# Fitting a helical minibinder to a response regulator

How does a binder cover a surface that is part grease and part charge? The target, a response regulator from Bacteroidota, offers a helical face of methionine, leucine and tyrosine, bordered by charged residues and a loop. Covering nonpolar atoms pays, but burying a polar group without a partner costs.

Target sequence: MKPAGSSTHSILVVDDDPDISMMLKLMLEYKGYSVTVLSKVEETVKTLEGNNYSMAIIDMLLSGVSGIDICSRIRNNQSTAQCPVLMISAHPNAKEICLQAGADDFISKPFDMNDILSRISHLVNKQ

Starting binder, 88 residues: DAIERLEDLLRRIRRAMNRMERRFRPRGGERAYRYFRRRFFGDDPDPEPPPSPSDDKEVERFFRYYKILEELFKEIEKELEKELKKKR

In silico complex, binder last:
């Protein structure tokens, strides 16, 4: 097993696509992260408040709810405002909108495994 | 127990790949499916032109994520082989 150093980082994945969510979970668990997948996007802020996550990965396109709005809610809640957020979108021109909503980084779908792992490592180590 | 953890990951990855294949059996997109399957899993670059754009993007996206799982599976297999050699 190849953990990200001696400490275990917990990552919240907010995506209602079961294929992407499971792929991210398996990939990150192999790399030594603890991963929680959340498909009920309205519970994102509550979940972050109740647990000590190192970062969140949020899909911009969620069923019936915008990931942009979720990111804004994270930033407007005092207890979650500092949580690193990586946003994922199929629309490459969505980067500026995601960053303006408060995301720390953005990656276009489809992505390469090494690219997303590098971005995740950077964000968890900023703390 | 590194061996048990790696074996569990391999089983879960295989299950995820099988689920993706079953869920992505599009009727109208079989030509796109064959095209992208060859490009992502074939050895020889085939000059066959790509399928139509609307079906292509969804099929291509499926194979890009499927390929990530396959790469992960191969990486874990190599790690498992190394762990087994340590015990033998």
């Amino acid at each position: 097993m190849k953990p990200a150093g001696s400490s275990t980082h917990s990552i919240l994945v907010v995506d209602d696509d079961p294929d992407i969510s499971m792929m991210l979970k398996l990939m990150l668990e192999y790399k030594g992260y603890s991963v929680t997948v959340l498909s009920k996007v309205e519970e994102t802020v509550k979940t972050l408040e109740g647990n000590n996550y190192s970062m969140a990965i949020i899909d911009m396109l969620l069923s019936g709810v915008s990931g942009i709005d979720i990111c804004s809610r994270i930033r407007n809640n005092q207890s979650t405002a500092q949580c690193p957020v990586l946003m994922i979108s199929a629309h490459p021109n969505a980067k500026e909108i995601c960053l303006q909503a408060g995301a720390d980084d953005f990656i276009s779908k489809p992505f390469d495994m090494n690219d997303i792992l590098s971005r995740i490592s950077h964000l968890v180590n900023k703390q | 127990d590194a061996i048990e953890r790696l074996e569990d990951l391999l089983r879960r990855i295989r299950r995820a790949m099988n689920r993706m294949e079953r869920r992505f059996r599009p009727r109208g997109g079989e030509r796109a499916y064959r095209y992208f399957r060859r490009r992502f899993f074939g050895d020889d670059p085939d000059p066959e032109p790509p399928p139509s754009p609307s079906d292509d993007k969804e099929v291509e996206r499926f194979f890009r994520y499927y390929k990530i799982l396959e790469e992960l599976f191969k990486e874990i297999e190599k790690e498992l082989e190394k762990e087994l050699k340590k015990k033998r």

Every structure and outcome here is a model's prediction, plausible but untested by experiment. The binder meets the target with helices 1 and 3. Each design is built on the best so far, called the reference, and compared with it.

## Helix 3 and the target's loop

Are R5->F in helix 1 and I68->N in helix 3, together, positive, negative or null for affinity? Positive, the model predicts. F5 gives up a hydrogen bond to the backbone of the target's E29 and only grazes the surface. N68, like isoleucine, lies against the target's M23 and M113, but its amide also hydrogen-bonds to the backbone of F111 and M113. The binder's R64 gains contact with F111 too. This design cannot separate the two mutations, and both enter the reference.

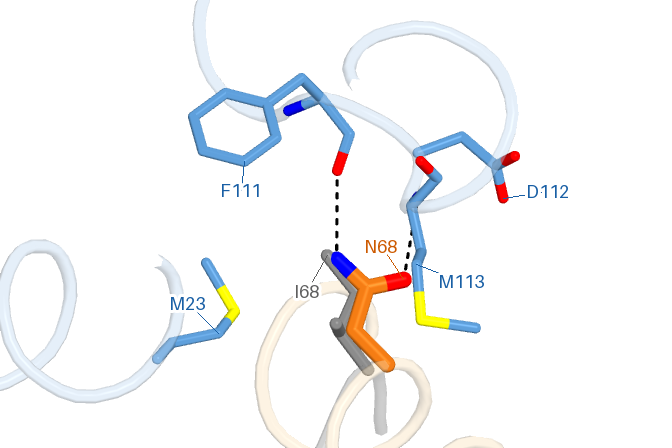
I68->N beside the target's M23 and F111 to M113, with the old side chain gray, the new one orange and target residues blue. Dashes in these pictures mark polar contacts in a single prediction; the discussion ignores those that don't recur across predictions.

How should E70->I, in helix 3, rank against the reference? Far below it in predicted binding. E70 has no steady contact with the target, yet the variant finds no reliable placement. The contacts do not explain why.

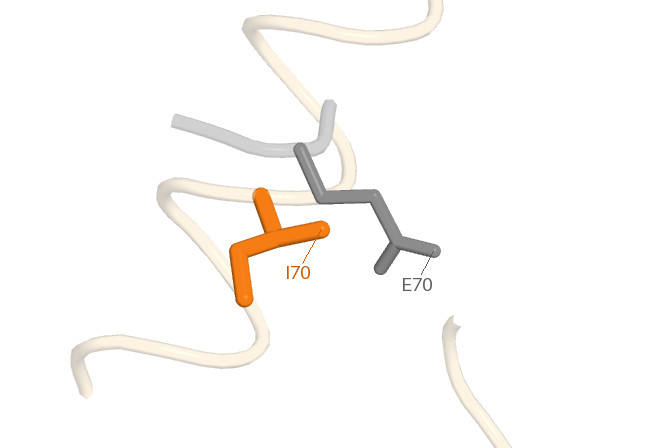
E70->I overlaid on the reference pose, with no target residue near enough to draw.

What affinity change is expected from R64->Y? A decrease. Tyrosine still rests on the target's P110 and F111 and adds hydrogen bonds to the loop's backbone, but it cannot keep arginine's salt bridge with D112. The binder's N68 also loses its bond to M113. The new bonds apparently do not repay the old.

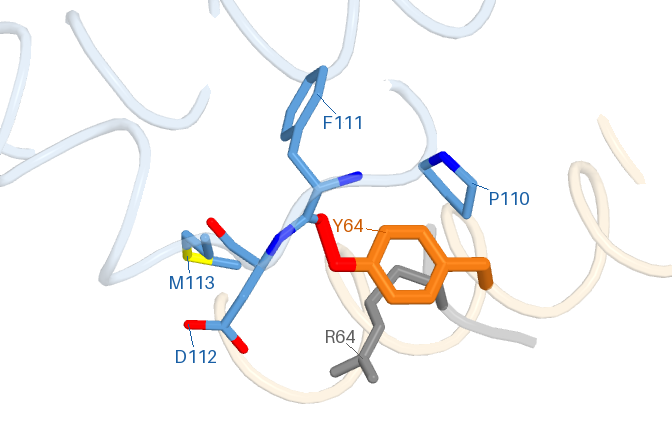
R64->Y beside the target's P110 to M113.

## The nonpolar face and its borders

After I13->F in helix 1, how well does the binder bind? Much less well, by prediction. Either side chain meets the target's L26, but with the ring present, the binder's R64 leaves F111, and N68 loses both M23 and its bond to M113. Extra bulk on one helix may displace the other.

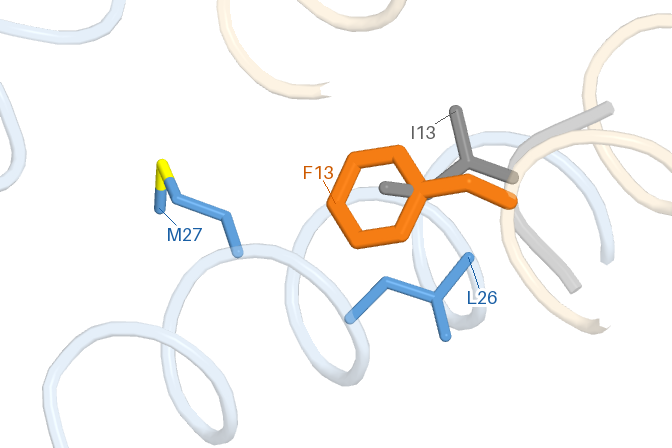
I13->F near the target's L26 and M27.

Which way does binding move with R64->Q and E75->W? Sharply downward in the model, which no longer settles on a pose. Both mutations remove salt bridges, to the target's D112 and K31 respectively, and either could be responsible.

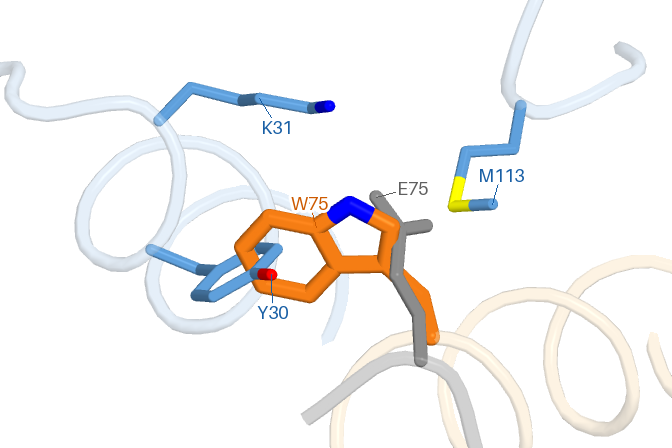
E75->W overlaid on the reference pose, near the target's Y30, K31 and M113.

Is R64->Q with L72->W positive, negative or null? Strongly negative for predicted affinity, with no dependable pose. L72 nestles among the target's L26, M27, Y30 and M113, where tryptophan may not fit. Position 64 also loses its charge, however, so the blame cannot be assigned.

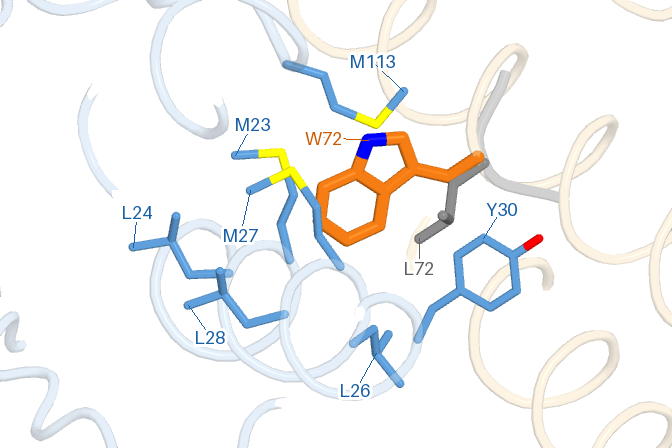
L72->W overlaid on the reference pose, among the target's L26, M27, Y30 and M113.

Where does N68->V rank? Below the reference in modelled binding. Valine keeps the contacts with the target's M23 and M113 but has no side-chain group to hydrogen-bond with the loop's backbone. The binder's R64 also loses F111 and its salt bridge to D112, suggesting that asparagine helps hold its neighbour in place.

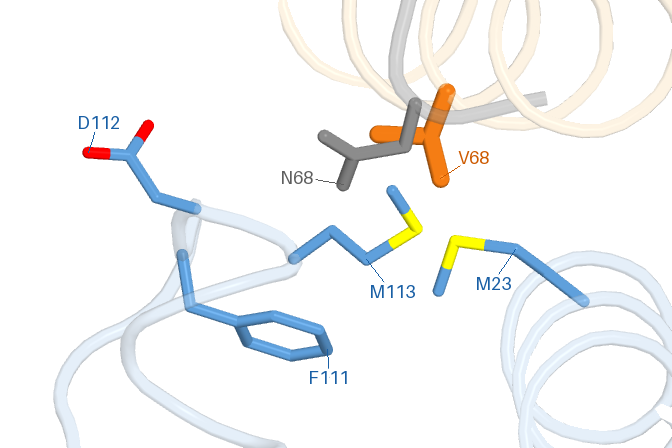
N68->V beside the target's M23 and F111 to M113.

What should we expect of affinity after L72->A? A large predicted decrease, with no convincing complex. A methyl group can hardly fill the space leucine occupies among the target's L26, M27, Y30 and M113. Since this mutation comes alone, it suggests that L72 is an anchor.

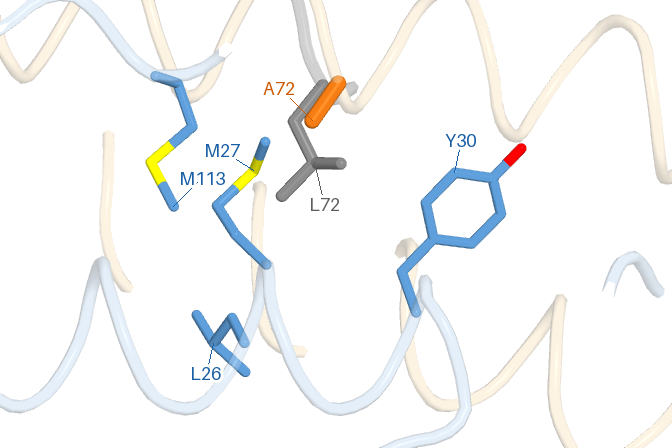
L72->A among the target's L26, M27, Y30 and M113.

How well does a design with L69->F and E79->A bind? Less well than the reference, the model suggests. F69 meets the target's M23 as leucine does, and position 79 only brushes Y30 either way. The larger ring finds no new partner, while the binder's R64 loses F111 and the D112 salt bridge. Either mutation could cause that shift.

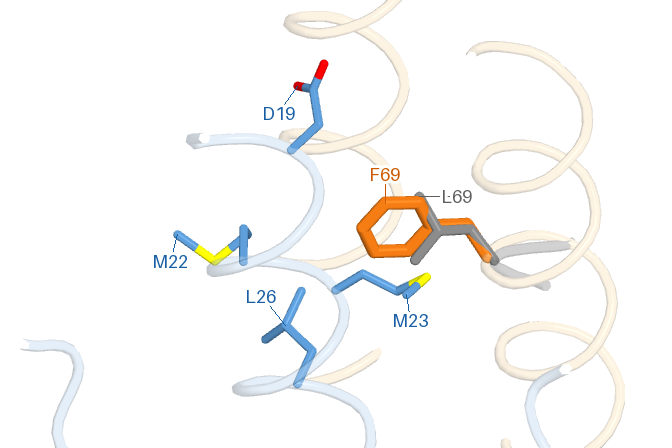
L69->F near the target's D19, M22, M23 and L26.

In which direction do R12->H and A16->S, both in helix 1, take binding? Steeply down, by prediction, and the pose becomes uncertain. R12 lies on the target's L26 and pairs with E29, despite the like charge of K25 nearby. Histidine is shorter and mostly neutral, while serine puts a hydroxyl where A16 skims the target's nonpolar M22 and L26. Both are plausible costs.

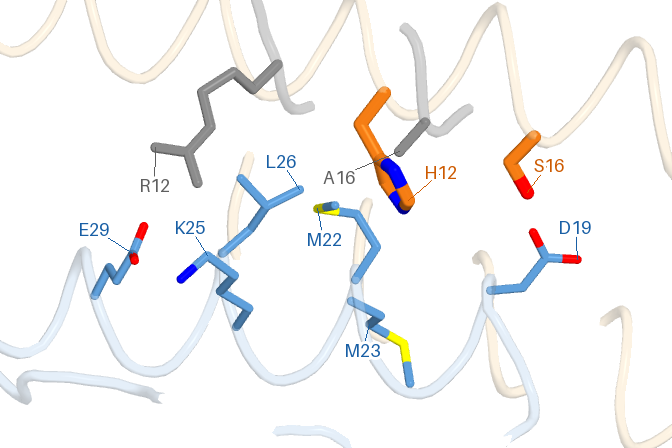
R12->H and A16->S overlaid on the reference pose, near the target's M22, K25, L26 and E29.

How would you rate R64->I with L69->W? As strongly negative for computed affinity. Tryptophan reaches beyond the target's M23 to M22 and L26, but the binder's L72 loses L26. Meanwhile I64 keeps only P110, giving up F111 and D112. A broader footprint at one position need not make a better interface.

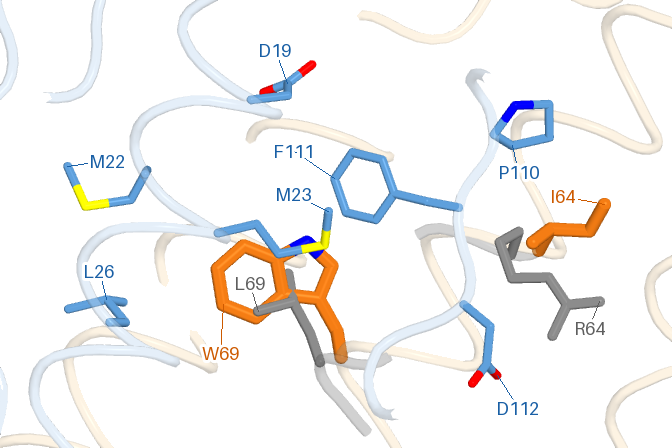
L69->W and R64->I beside the target's M22, M23, L26 and P110 to D112.

How does M20->K with R64->K compare with the reference? It falls far below in predicted binding, without a trustworthy pose. M20 rests against the target's D19, so lysine might seem a natural partner, and K64 preserves a positive charge. Yet lysine lacks both methionine's nonpolar tip and arginine's flat, hydrogen-bonding head. Which difference matters remains open.

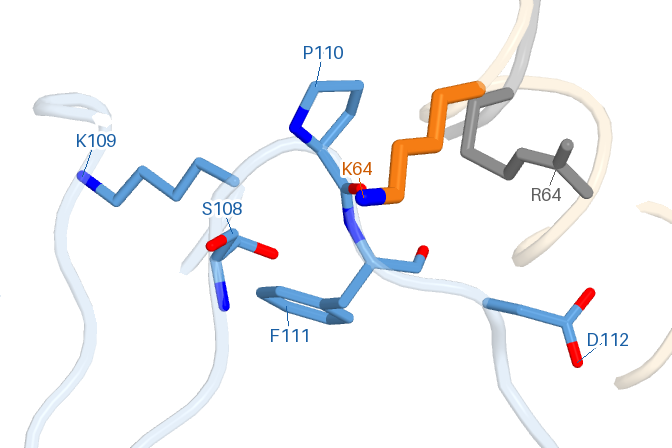
R64->K overlaid on the reference pose, beside the target's S108 to D112.

## The acidic edge and the periphery

What is the expected affinity change for R61->A, in helix 3? An increase. R61 pairs with the target's D17 in the starting design, but in the reference it only rests on P110, a contact alanine keeps. The binder's R23 now forms a salt bridge with D17. Removing an unpaired charge from an arginine-rich region may be what helps. A61 joins F5 and N68 in the reference.

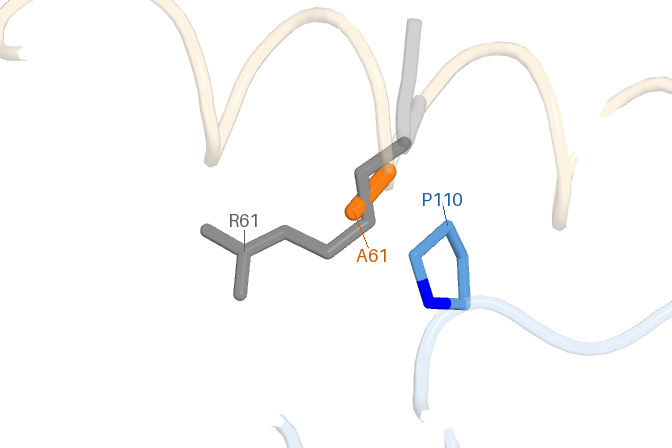
R61->A beside the target's P110.

After A16->L, how well does the binder bind? Probably about as well as before, according to the model. Leucine turns a glancing touch into packing against the target's D19, M22, M23 and L26. Helix 3 gives ground, though: R64 loses F111, N68 loses M23 and L72 loses L26. Gains and losses seem to cancel, and A16 stays.

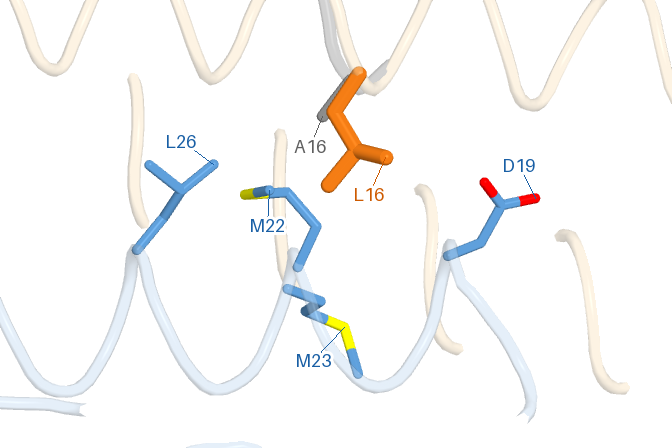
A16->L against the target's D19, M22, M23 and L26.

Does R19->K, in helix 1, move binding up or down? Neither, in the prediction. The binder's R19 forms a salt bridge with the target's D19, whereas lysine makes no steady contact. The bridge from the binder's R23 to D17 also goes, so these edge pairings appear to contribute little.

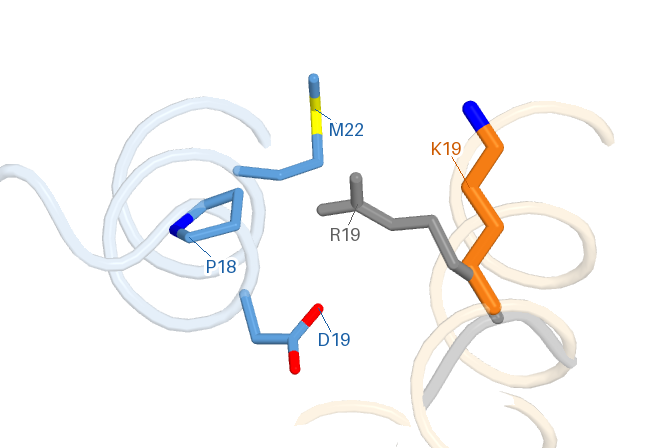
R19->K near the target's P18, D19 and M22.

Are A2->Y and E83->H, near the binder's two ends, positive, negative or null? Null for predicted affinity. Y2 picks up the target's M1, position 83 stays clear of the target, and the binder's R23 again parts from D17. Touching a chain end, which is often mobile, probably earns little.

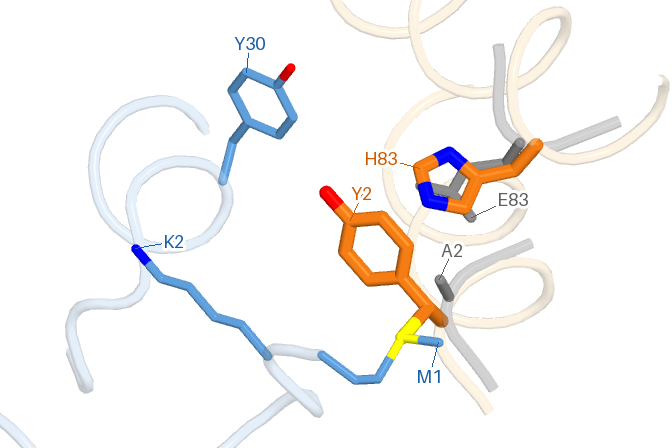
A2->Y and E83->H with the target's M1, K2 and Y30.

Where does R19->V stand? Level with the reference in computed binding. Valine drops the charge altogether, and both the position 19 bridge to the target's D19 and the R23 bridge to D17 disappear. As with lysine, this fits the idea that water competes well for exposed charges. The reference keeps R19.

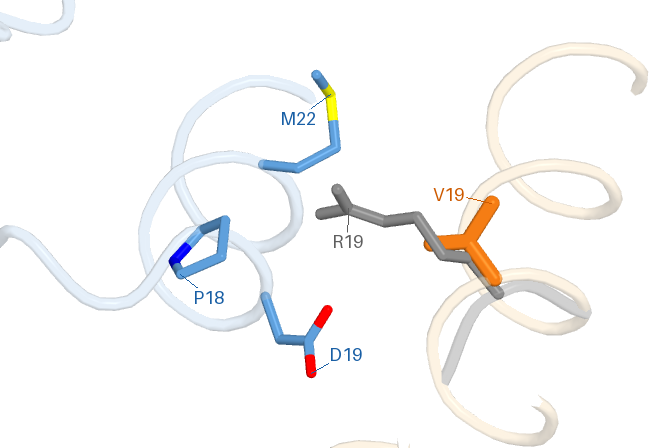
R19->V near the target's P18, D19 and M22.

## Helix 3, from the loop to the target's Y30

What happens to affinity when N68->I restores the starting residue? A decrease is expected. Isoleucine touches the target's M23 and M113 but forfeits the backbone hydrogen bonds, and the binder's R23 loses D17. With F5 still present, this isolates a benefit from asparagine. Valine and isoleucine both fall short, pointing to the amide as the reason.

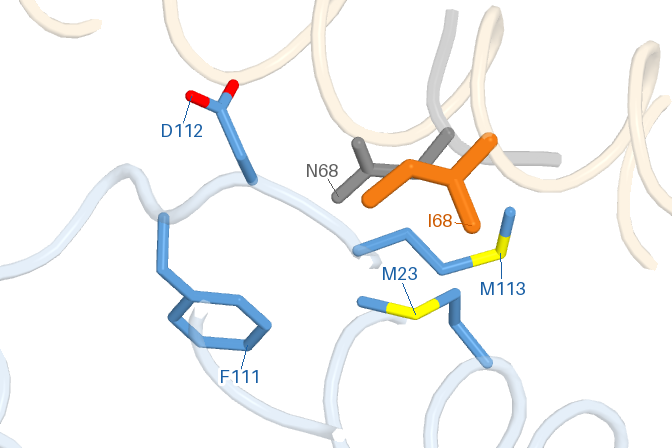
N68->I beside the target's M23 and F111 to M113.

How well does the binder do with E75->Y and I76->F? Much less well, the model predicts, and no clear pose emerges. E75 and I76 both lie against the target's Y30, and E75 also pairs with K31. The two rings remove that charge and may crowd Y30, though their effects cannot be separated.

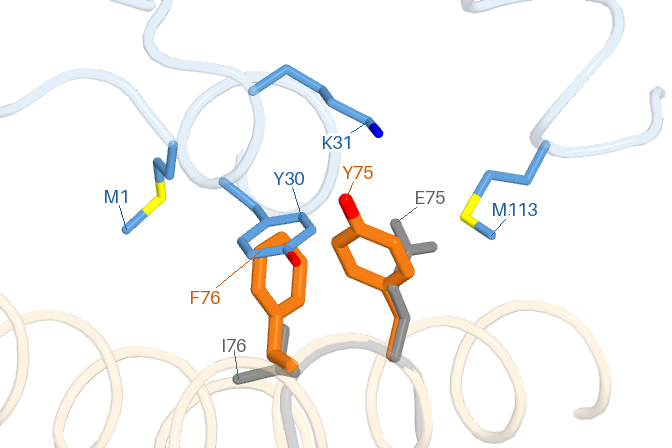
E75->Y and I76->F overlaid on the reference pose, near the target's Y30, K31 and M113.

## What this target wants

The best design carries R5->F, I68->N and R61->A. It is predicted to bind better than the start, with a confidently modelled interface.

Final sequence: DAIEFLEDLLRRIRRAMNRMERRFRPRGGERAYRYFRRRFFGDDPDPEPPPSPSDDKEVEAFFRYYKNLEELFKEIEKELEKELKKKR

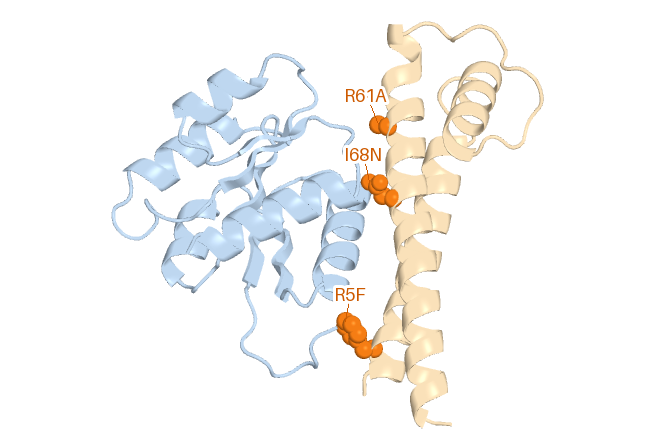
The final complex, with the target pale blue, the binder pale orange and the changed side chains as orange spheres.

The predictions favor medium-sized aliphatic side chains on the target's nonpolar face: L72 as an anchor, I13 on L26, L69 on M23, and L6, L9 and I76 around Y30. The binder's Y65, never varied, spans the target's I20, M23, P110 and F111.

At the target's loop, they favor N68 to hydrogen-bond with the backbone, arginine at 64 and a small alanine at 61. R12 and E75, paired with the target's E29 and K31, seem worth keeping, though neither was changed alone. The binder's position 19 is tolerant, and F5 has no demonstrated benefit of its own.

The predictions argue against shrinking L72, making position 68 nonpolar, replacing E70 with isoleucine, or crowding the central face with aromatic rings. On this target, a new contact should be weighed against the ones it displaces.